Student: How can a binder grip a site that combines an exposed strand edge, a charged side chain and greasy helical patches?

Tutor: It has to replace the water on polar groups with hydrogen bonds while covering the nonpolar surface. The structures and binding effects here are model predictions, so experiments might disagree.

Student: The target is the bacterial acyl-CoA thioester hydrolase YbgC: MQTETRFIARYAETDQMGIIHHSNYVVWFEAGRTDFLKKAGVSNTNIEAKGILLPLYEMNCQFKSPAKYEDEIMVLTSLKQISRVRLYFSYQVVNAVNHKLLATGETMHAWTDKALKPVNAAKTVPDVYSLLIKSSKTGKTIVNQKTKVY

The starting nanobody is: QVQLQESGGGLVQAGGSLRLSCTTSGFTKGPYIISWFRQAPGEEREFVGAIEGKSGSTDYADSVKGRFTISRDNAKNTFYLQMNSLKTEDTAVYYCAKALIRLRGNTMRIRVYWGQGTQVTVSS

How do they meet?

Tutor: I number each chain sequentially, without an antibody scheme, and residues are the binder's unless I say target. In the CDR3 loop, Asn106, Met108, Ile110 and Val112 pair backbones with target Phe63, Cys61, Met59 and Tyr57. Arg109 and Arg111 form salt bridges with target Glu58, while Ile33 and Ile101 cover target Ile19.

Student: What's the likely effect of Glu52→Trp/Leu103→Ile/Thr107→His/Arg109→Thr?

Tutor: Likely a loss in binding. Thr109 cannot keep the salt bridge to target Glu58, position 52 leaves target Gly18, and Ile33 slips off target Ile19. Any of these may contribute. The start remains the running best.

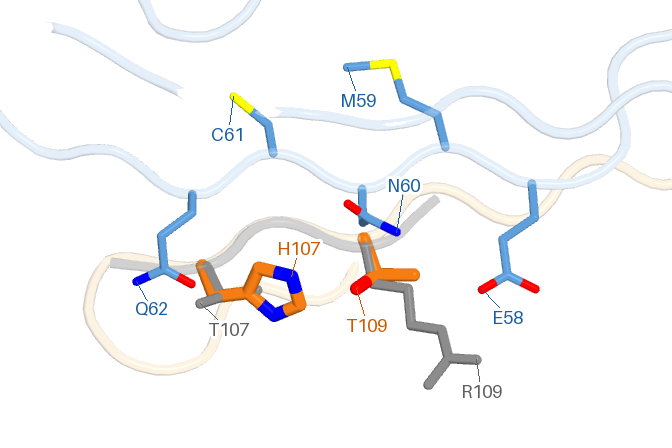
Thr107→His/Arg109→Thr beside target Glu58 to Gln62, with old side chains gray, new ones orange and target residues blue. Each close-up shows one of several predicted models, with close polar atoms joined by dashes; only those that persist from model to model count as bonds in the text.

Student: Following Glu52→Asp/Asn106→Gly/Met108→Leu/Val112→Leu, how does the mutant compare with the running best?

Tutor: It is predicted to bind far worse, with no reliable placement. Three swaps alter strand-pairing residues, and flexible glycine may loosen that pairing.

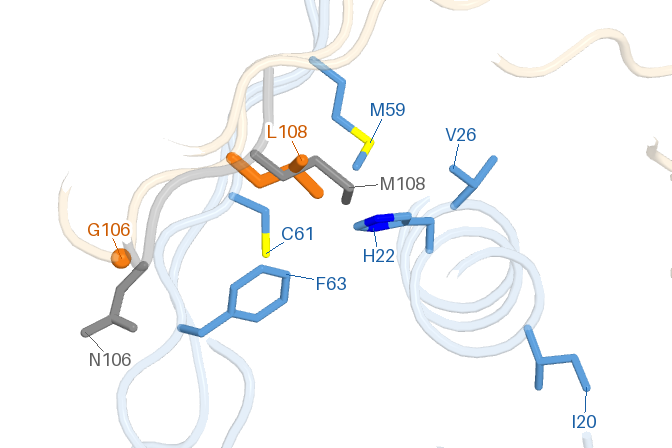
Met108→Leu/Asn106→Gly near target His22, Cys61 and Phe63.

Student: What's the predicted consequence of Arg109→Asn/Ile110→Trp/Arg111→Ile/Val112→Phe?

Tutor: Improvement. Trp110 and Phe112 keep the backbone pairing and both reach target Val26, with Trp110 also touching target His22, Asn60 and Cys61. The salt bridges go, but Asn109 hydrogen-bonds to target Glu58 and the target Met59 backbone, and Ile111 rests against that glutamate.

The binder shifts, bringing Phe47 onto target Val27 and costing hydrogen bonds to target Glu48 and Lys114. Broader packing plausibly outweighs the losses, though no single swap can take the credit. This becomes the running best.

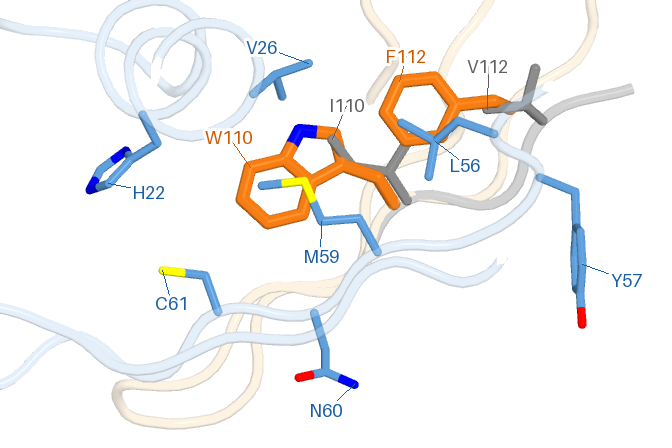
Ile110→Trp/Val112→Phe near target His22, Val26, Tyr57 and Met59.

Student: After Ala50→Phe/Ile51→Tyr/Thr58→Asn/Met108→Gln, how well does it bind?

Tutor: Probably far less well, and no clear pose emerges. Phenylalanine may crowd target Ile20 where Ala50 fits, and glutamine puts a polar amide where Met108 meets target Ile19, His22 and Phe63.

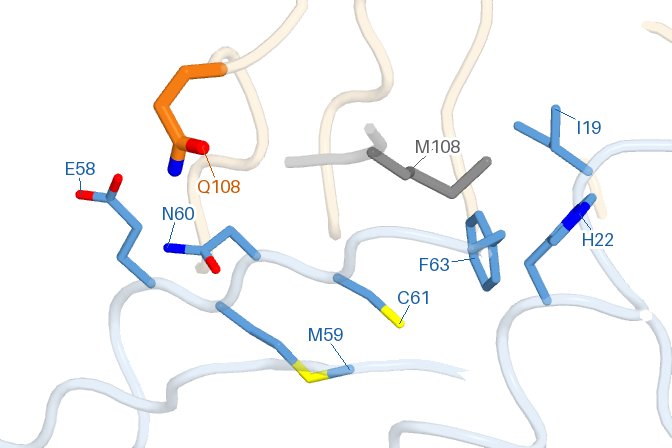
Met108→Gln, overlaid on the earlier pose, near target Ile19, His22 and Phe63.

Student: Does Asn109→Ser/Trp110→Ile/Ile111→Arg/Phe112→Leu leave binding increased, decreased or unchanged?

Tutor: Greatly decreased, in the prediction. The placement is uncertain, but both rings that reach target Val26 are gone, along with the Asn109 amide that bonds to target Glu58.

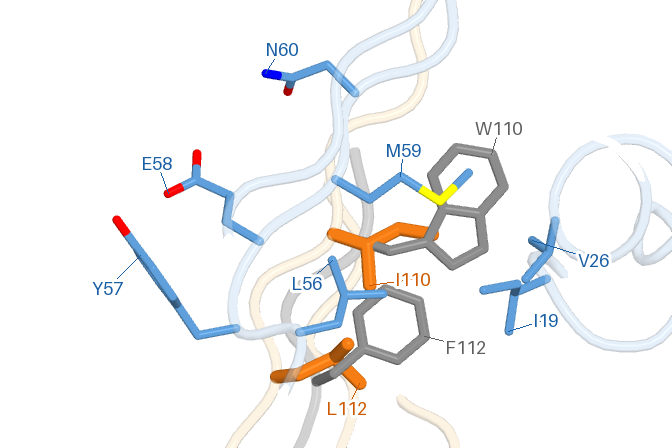
Trp110→Ile/Phe112→Leu near target Val26, Leu56 and Met59.

Student: Is Gly105→Asp/Asn106→Gly/Trp110→Ile/Phe112→Asn worth synthesizing, judging by its predicted binding?

Tutor: No, it is expected to bind far worse, and it finds no settled position. The same rings go, and polar asparagine seems a poor partner for target Val26 and Leu56.

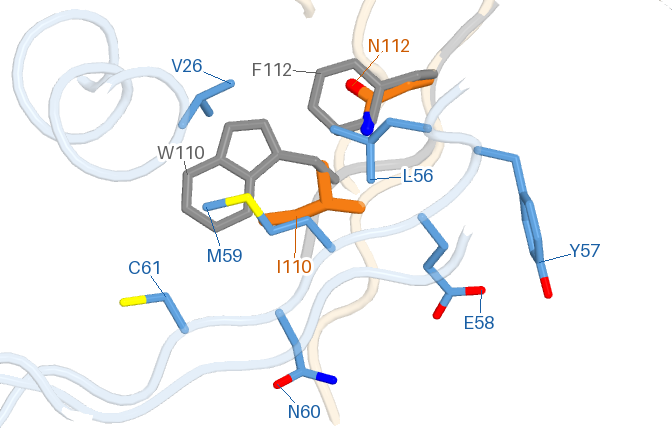
Trp110→Ile/Phe112→Asn, overlaid on the earlier pose, near target Val26 and Leu56.

Student: What would Asn106→Ile/Thr107→Met/Met108→Glu/Trp110→Val do?

Tutor: Likely cause a large loss. Without a trustworthy structure, I can only infer that burying glutamate near target Ile19 and Phe63 is costly, and that valine cannot fill tryptophan's space.

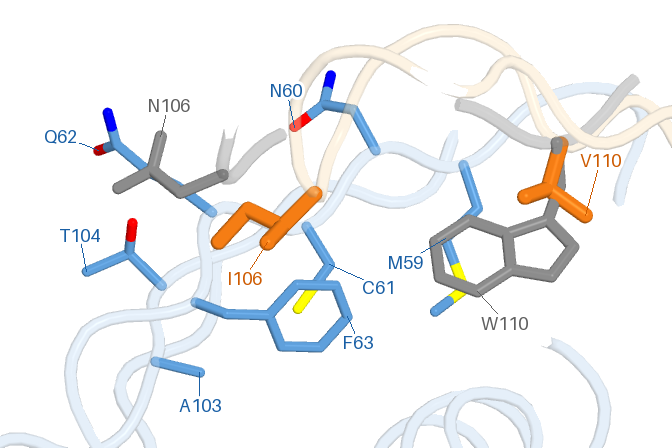
Trp110→Val/Asn106→Ile, overlaid on the earlier pose, along target Met59 to Phe63.

Student: How does Ile33→Glu/Met108→Thr compare with the running best?

Tutor: It is expected to bind far worse, with no dependable pose. Both original side chains touch target Ile19, which a charged group and a short polar one would probably cover poorly.

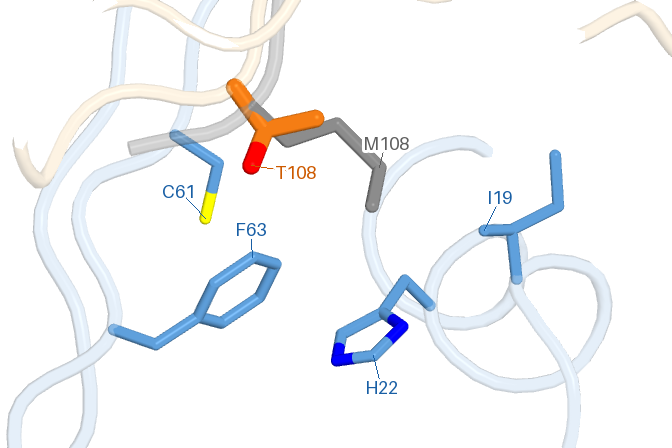
Met108→Thr, overlaid on the earlier pose, near target Ile19 and Phe63.

Student: A verdict on Glu52→Tyr/Thr58→Ile/Ile101→Trp/Asn106→Leu?

Tutor: Decline, and a steep predicted one. The geometry is unresolved, but rings at 52 and 101 may crowd target Ile19, and leucine cannot make Asn106's side-chain hydrogen bond to the target Phe63 backbone.

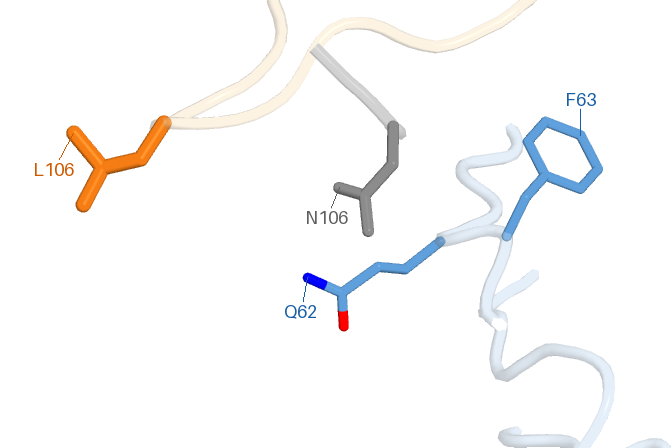
Asn106→Leu, overlaid on the earlier pose, beside target Gln62 and Phe63.

Student: After Asn106→His/Met108→Ile, how well does it bind?

Tutor: Probably much less well. Backbone pairing survives, but His106 lacks the side-chain bond to target Phe63, and Ile108 misses target Ile19. The binder also shifts, and Trp110 leaves target Val26. Methionine's unbranched reach may matter here.

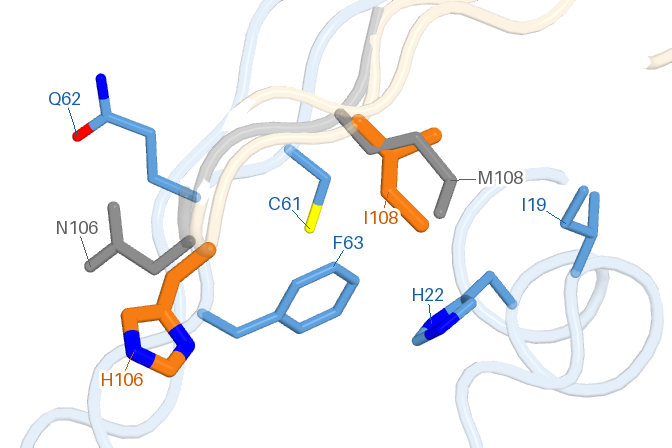
Met108→Ile/Asn106→His near target Ile19, His22 and Phe63.

Student: How would you classify binding after Ile33→Pro/Ile51→Leu/Asp59→Glu/Trp110→Pro?

Tutor: Sharply decreased in the model, with no convincing arrangement. Among other possible causes, Pro110 lacks both the large ring and a backbone NH for pairing with target Met59.

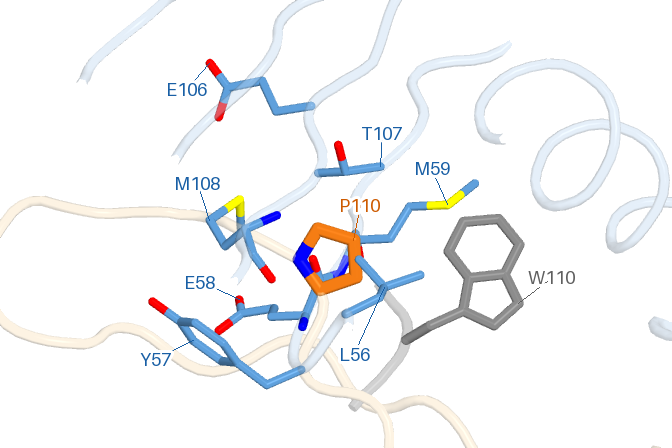
Trp110→Pro, overlaid on the earlier pose, near target Leu56 to Met59.

Student: Is Thr58→Ala/Ile101→Met worth making?

Tutor: No, it probably binds far worse and cannot be placed reliably. Ile101's shape may suit target Ile19, but Thr58 only grazes target Ile20, so the contacts don't explain so large a drop.

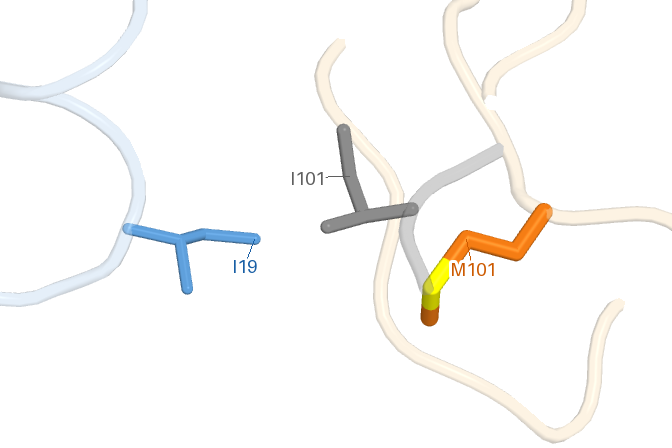
Ile101→Met, overlaid on the earlier pose, beside target Ile19.

Student: What's the likely effect of Glu52→Pro/Ser57→Met?

Tutor: Likely a large loss, with the pose left uncertain. In the running best, Glu52 lies against target Ile19 and Ser57 brushes target Ile20. Proline may distort this CDR2 loop, or methionine may overfill the space.

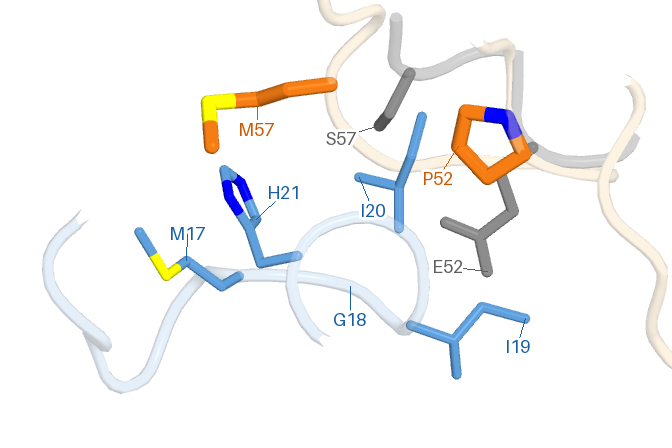
Glu52→Pro/Ser57→Met, overlaid on the earlier pose, near target Ile19 and Ile20.

Student: Following Asp59→Ile/Thr107→Gln, how does the mutant compare?

Tutor: It is predicted to bind far better. Position 59 still touches target Ile20, but with hydrocarbon replacing a carboxylate, which plausibly avoids stripping water from a charge. Gln107 lies against target Gln62, which threonine only skims.

Ile33 also gains target Ile20 as Ala50 leaves it. The Gly42 and Phe47 backbones bond to target Glu48 and Glu30, while Gln39 loses its bond to target Glu48. Either swap could drive the gain, and both join the running best.

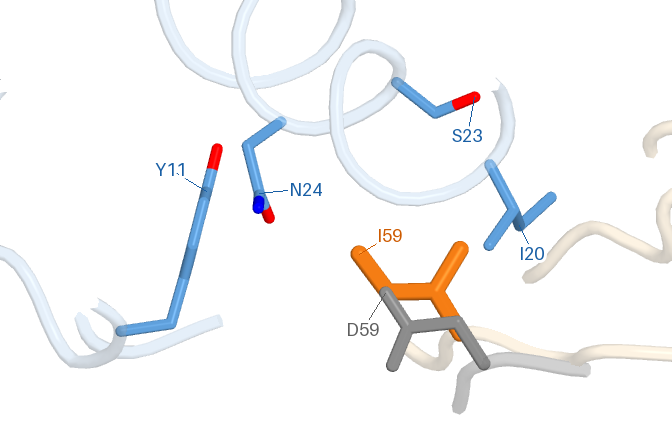
Asp59→Ile near target Ile20, Ser23 and Asn24.

Student: A verdict on Pro31→Val/Tyr32→Phe/Ile33→Val/Ile51→Pro?

Tutor: Decline, predicted to be large. Val33 loses target Ile19 and Ile20. Glu52 also leaves the former, and Ser57 and Ile59 the latter, suggesting that CDR1 and CDR2 depend on each other's shape.

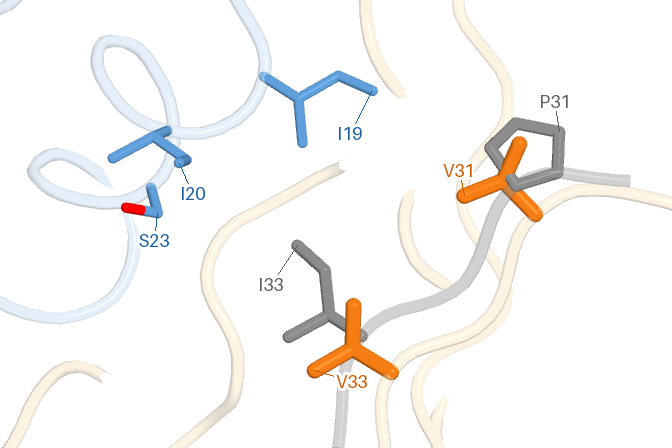
Ile33→Val/Pro31→Val near target Ile19, Ile20 and Ser23.

Student: How well does it bind after Glu52→Asp/Phe112→Leu?

Tutor: Probably far less well. The shorter Asp52 keeps target Ile20 but misses target Ile19, while Leu112 retains the ring's partners, target Leu56 and Tyr57. Elsewhere Ser57 leaves target Ile20, and Asn109 loses its hydrogen bonds. Either swap might loosen the surrounding fit.

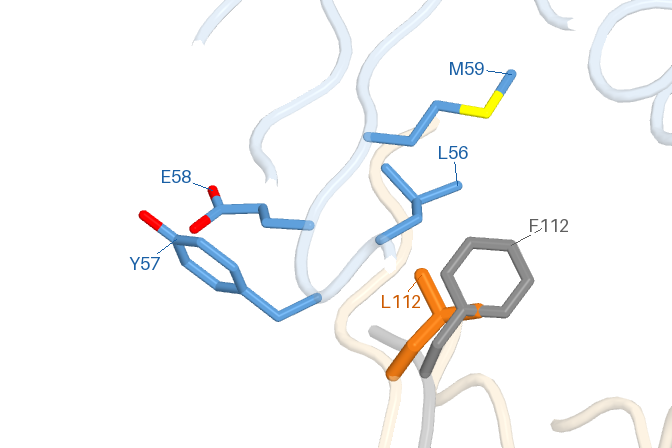
Phe112→Leu beside target Leu56 to Met59.

Student: Is binding increased, decreased or unchanged by Ile59→Asp/Gln107→Thr/Asn109→Arg/Ile111→Arg?

Tutor: Greatly decreased, as computed, with no well-defined complex. This mutant is the starting design plus Trp110 and Phe112, so those rings alone seem insufficient, even with arginines available for target Glu58.

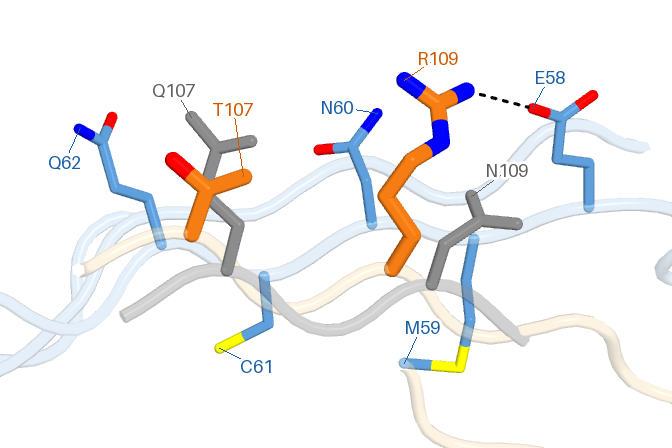
Asn109→Arg/Gln107→Thr along target Glu58 to Gln62.

Student: Is Trp110→Ile/Phe112→Asn worth synthesizing?

Tutor: No, it probably binds far worse, and its position is unclear. Only the two aromatics change, so their packing around target His22, Leu56, Tyr57 and Met59 appears important, at least as a pair.

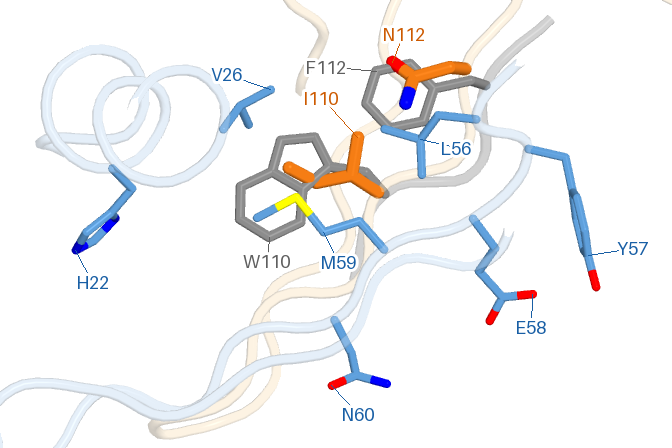
Trp110→Ile/Phe112→Asn near target His22, Leu56, Tyr57 and Met59.

Student: Which design comes out best overall?

Tutor: The one carrying Asp59→Ile/Thr107→Gln/Arg109→Asn/Ile110→Trp/Arg111→Ile/Val112→Phe. It has a confidently modelled interface and is predicted to bind far better than the start.

Its sequence is: QVQLQESGGGLVQAGGSLRLSCTTSGFTKGPYIISWFRQAPGEEREFVGAIEGKSGSTIYADSVKGRFTISRDNAKNTFYLQMNSLKTEDTAVYYCAKALIRLRGNQMNWIFYWGQGTQVTVSS

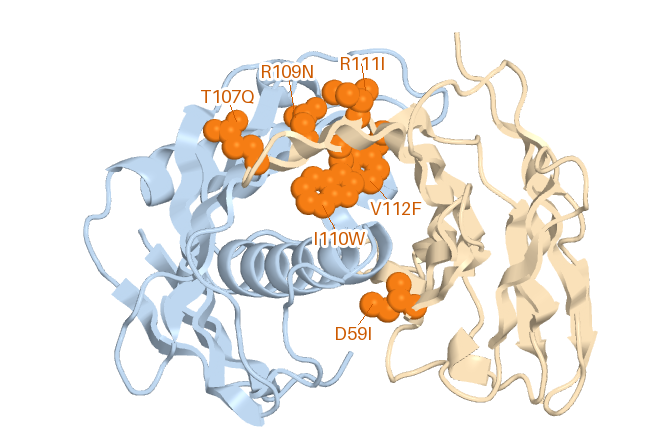
The whole final complex, with the target pale blue, the binder pale orange and changed side chains as orange spheres.

Student: So what does this target want from a binder?

Tutor: The predictions favor a CDR3 paired with the target strand from Tyr57 to Phe63, with a hydrogen-bonding Asn106, a long nonpolar Met108, and aromatic Trp110 and Phe112. Between them, they favor uncharged Gln107, Asn109 and Ile111 facing target Gln62 and Glu58. They also favor a close fit around target Ile19 and Ile20, made by nonpolar Ile33, Ile59 and Ile101 together with Glu52 and Ser57.

They argue against shrinking the aromatic pair, putting polar or branched residues at 108, placing proline or glycine in the paired strand, and adding prolines or bulky rings around the target's two isoleucines. Every mutant combines swaps, so each single-position preference remains an inference.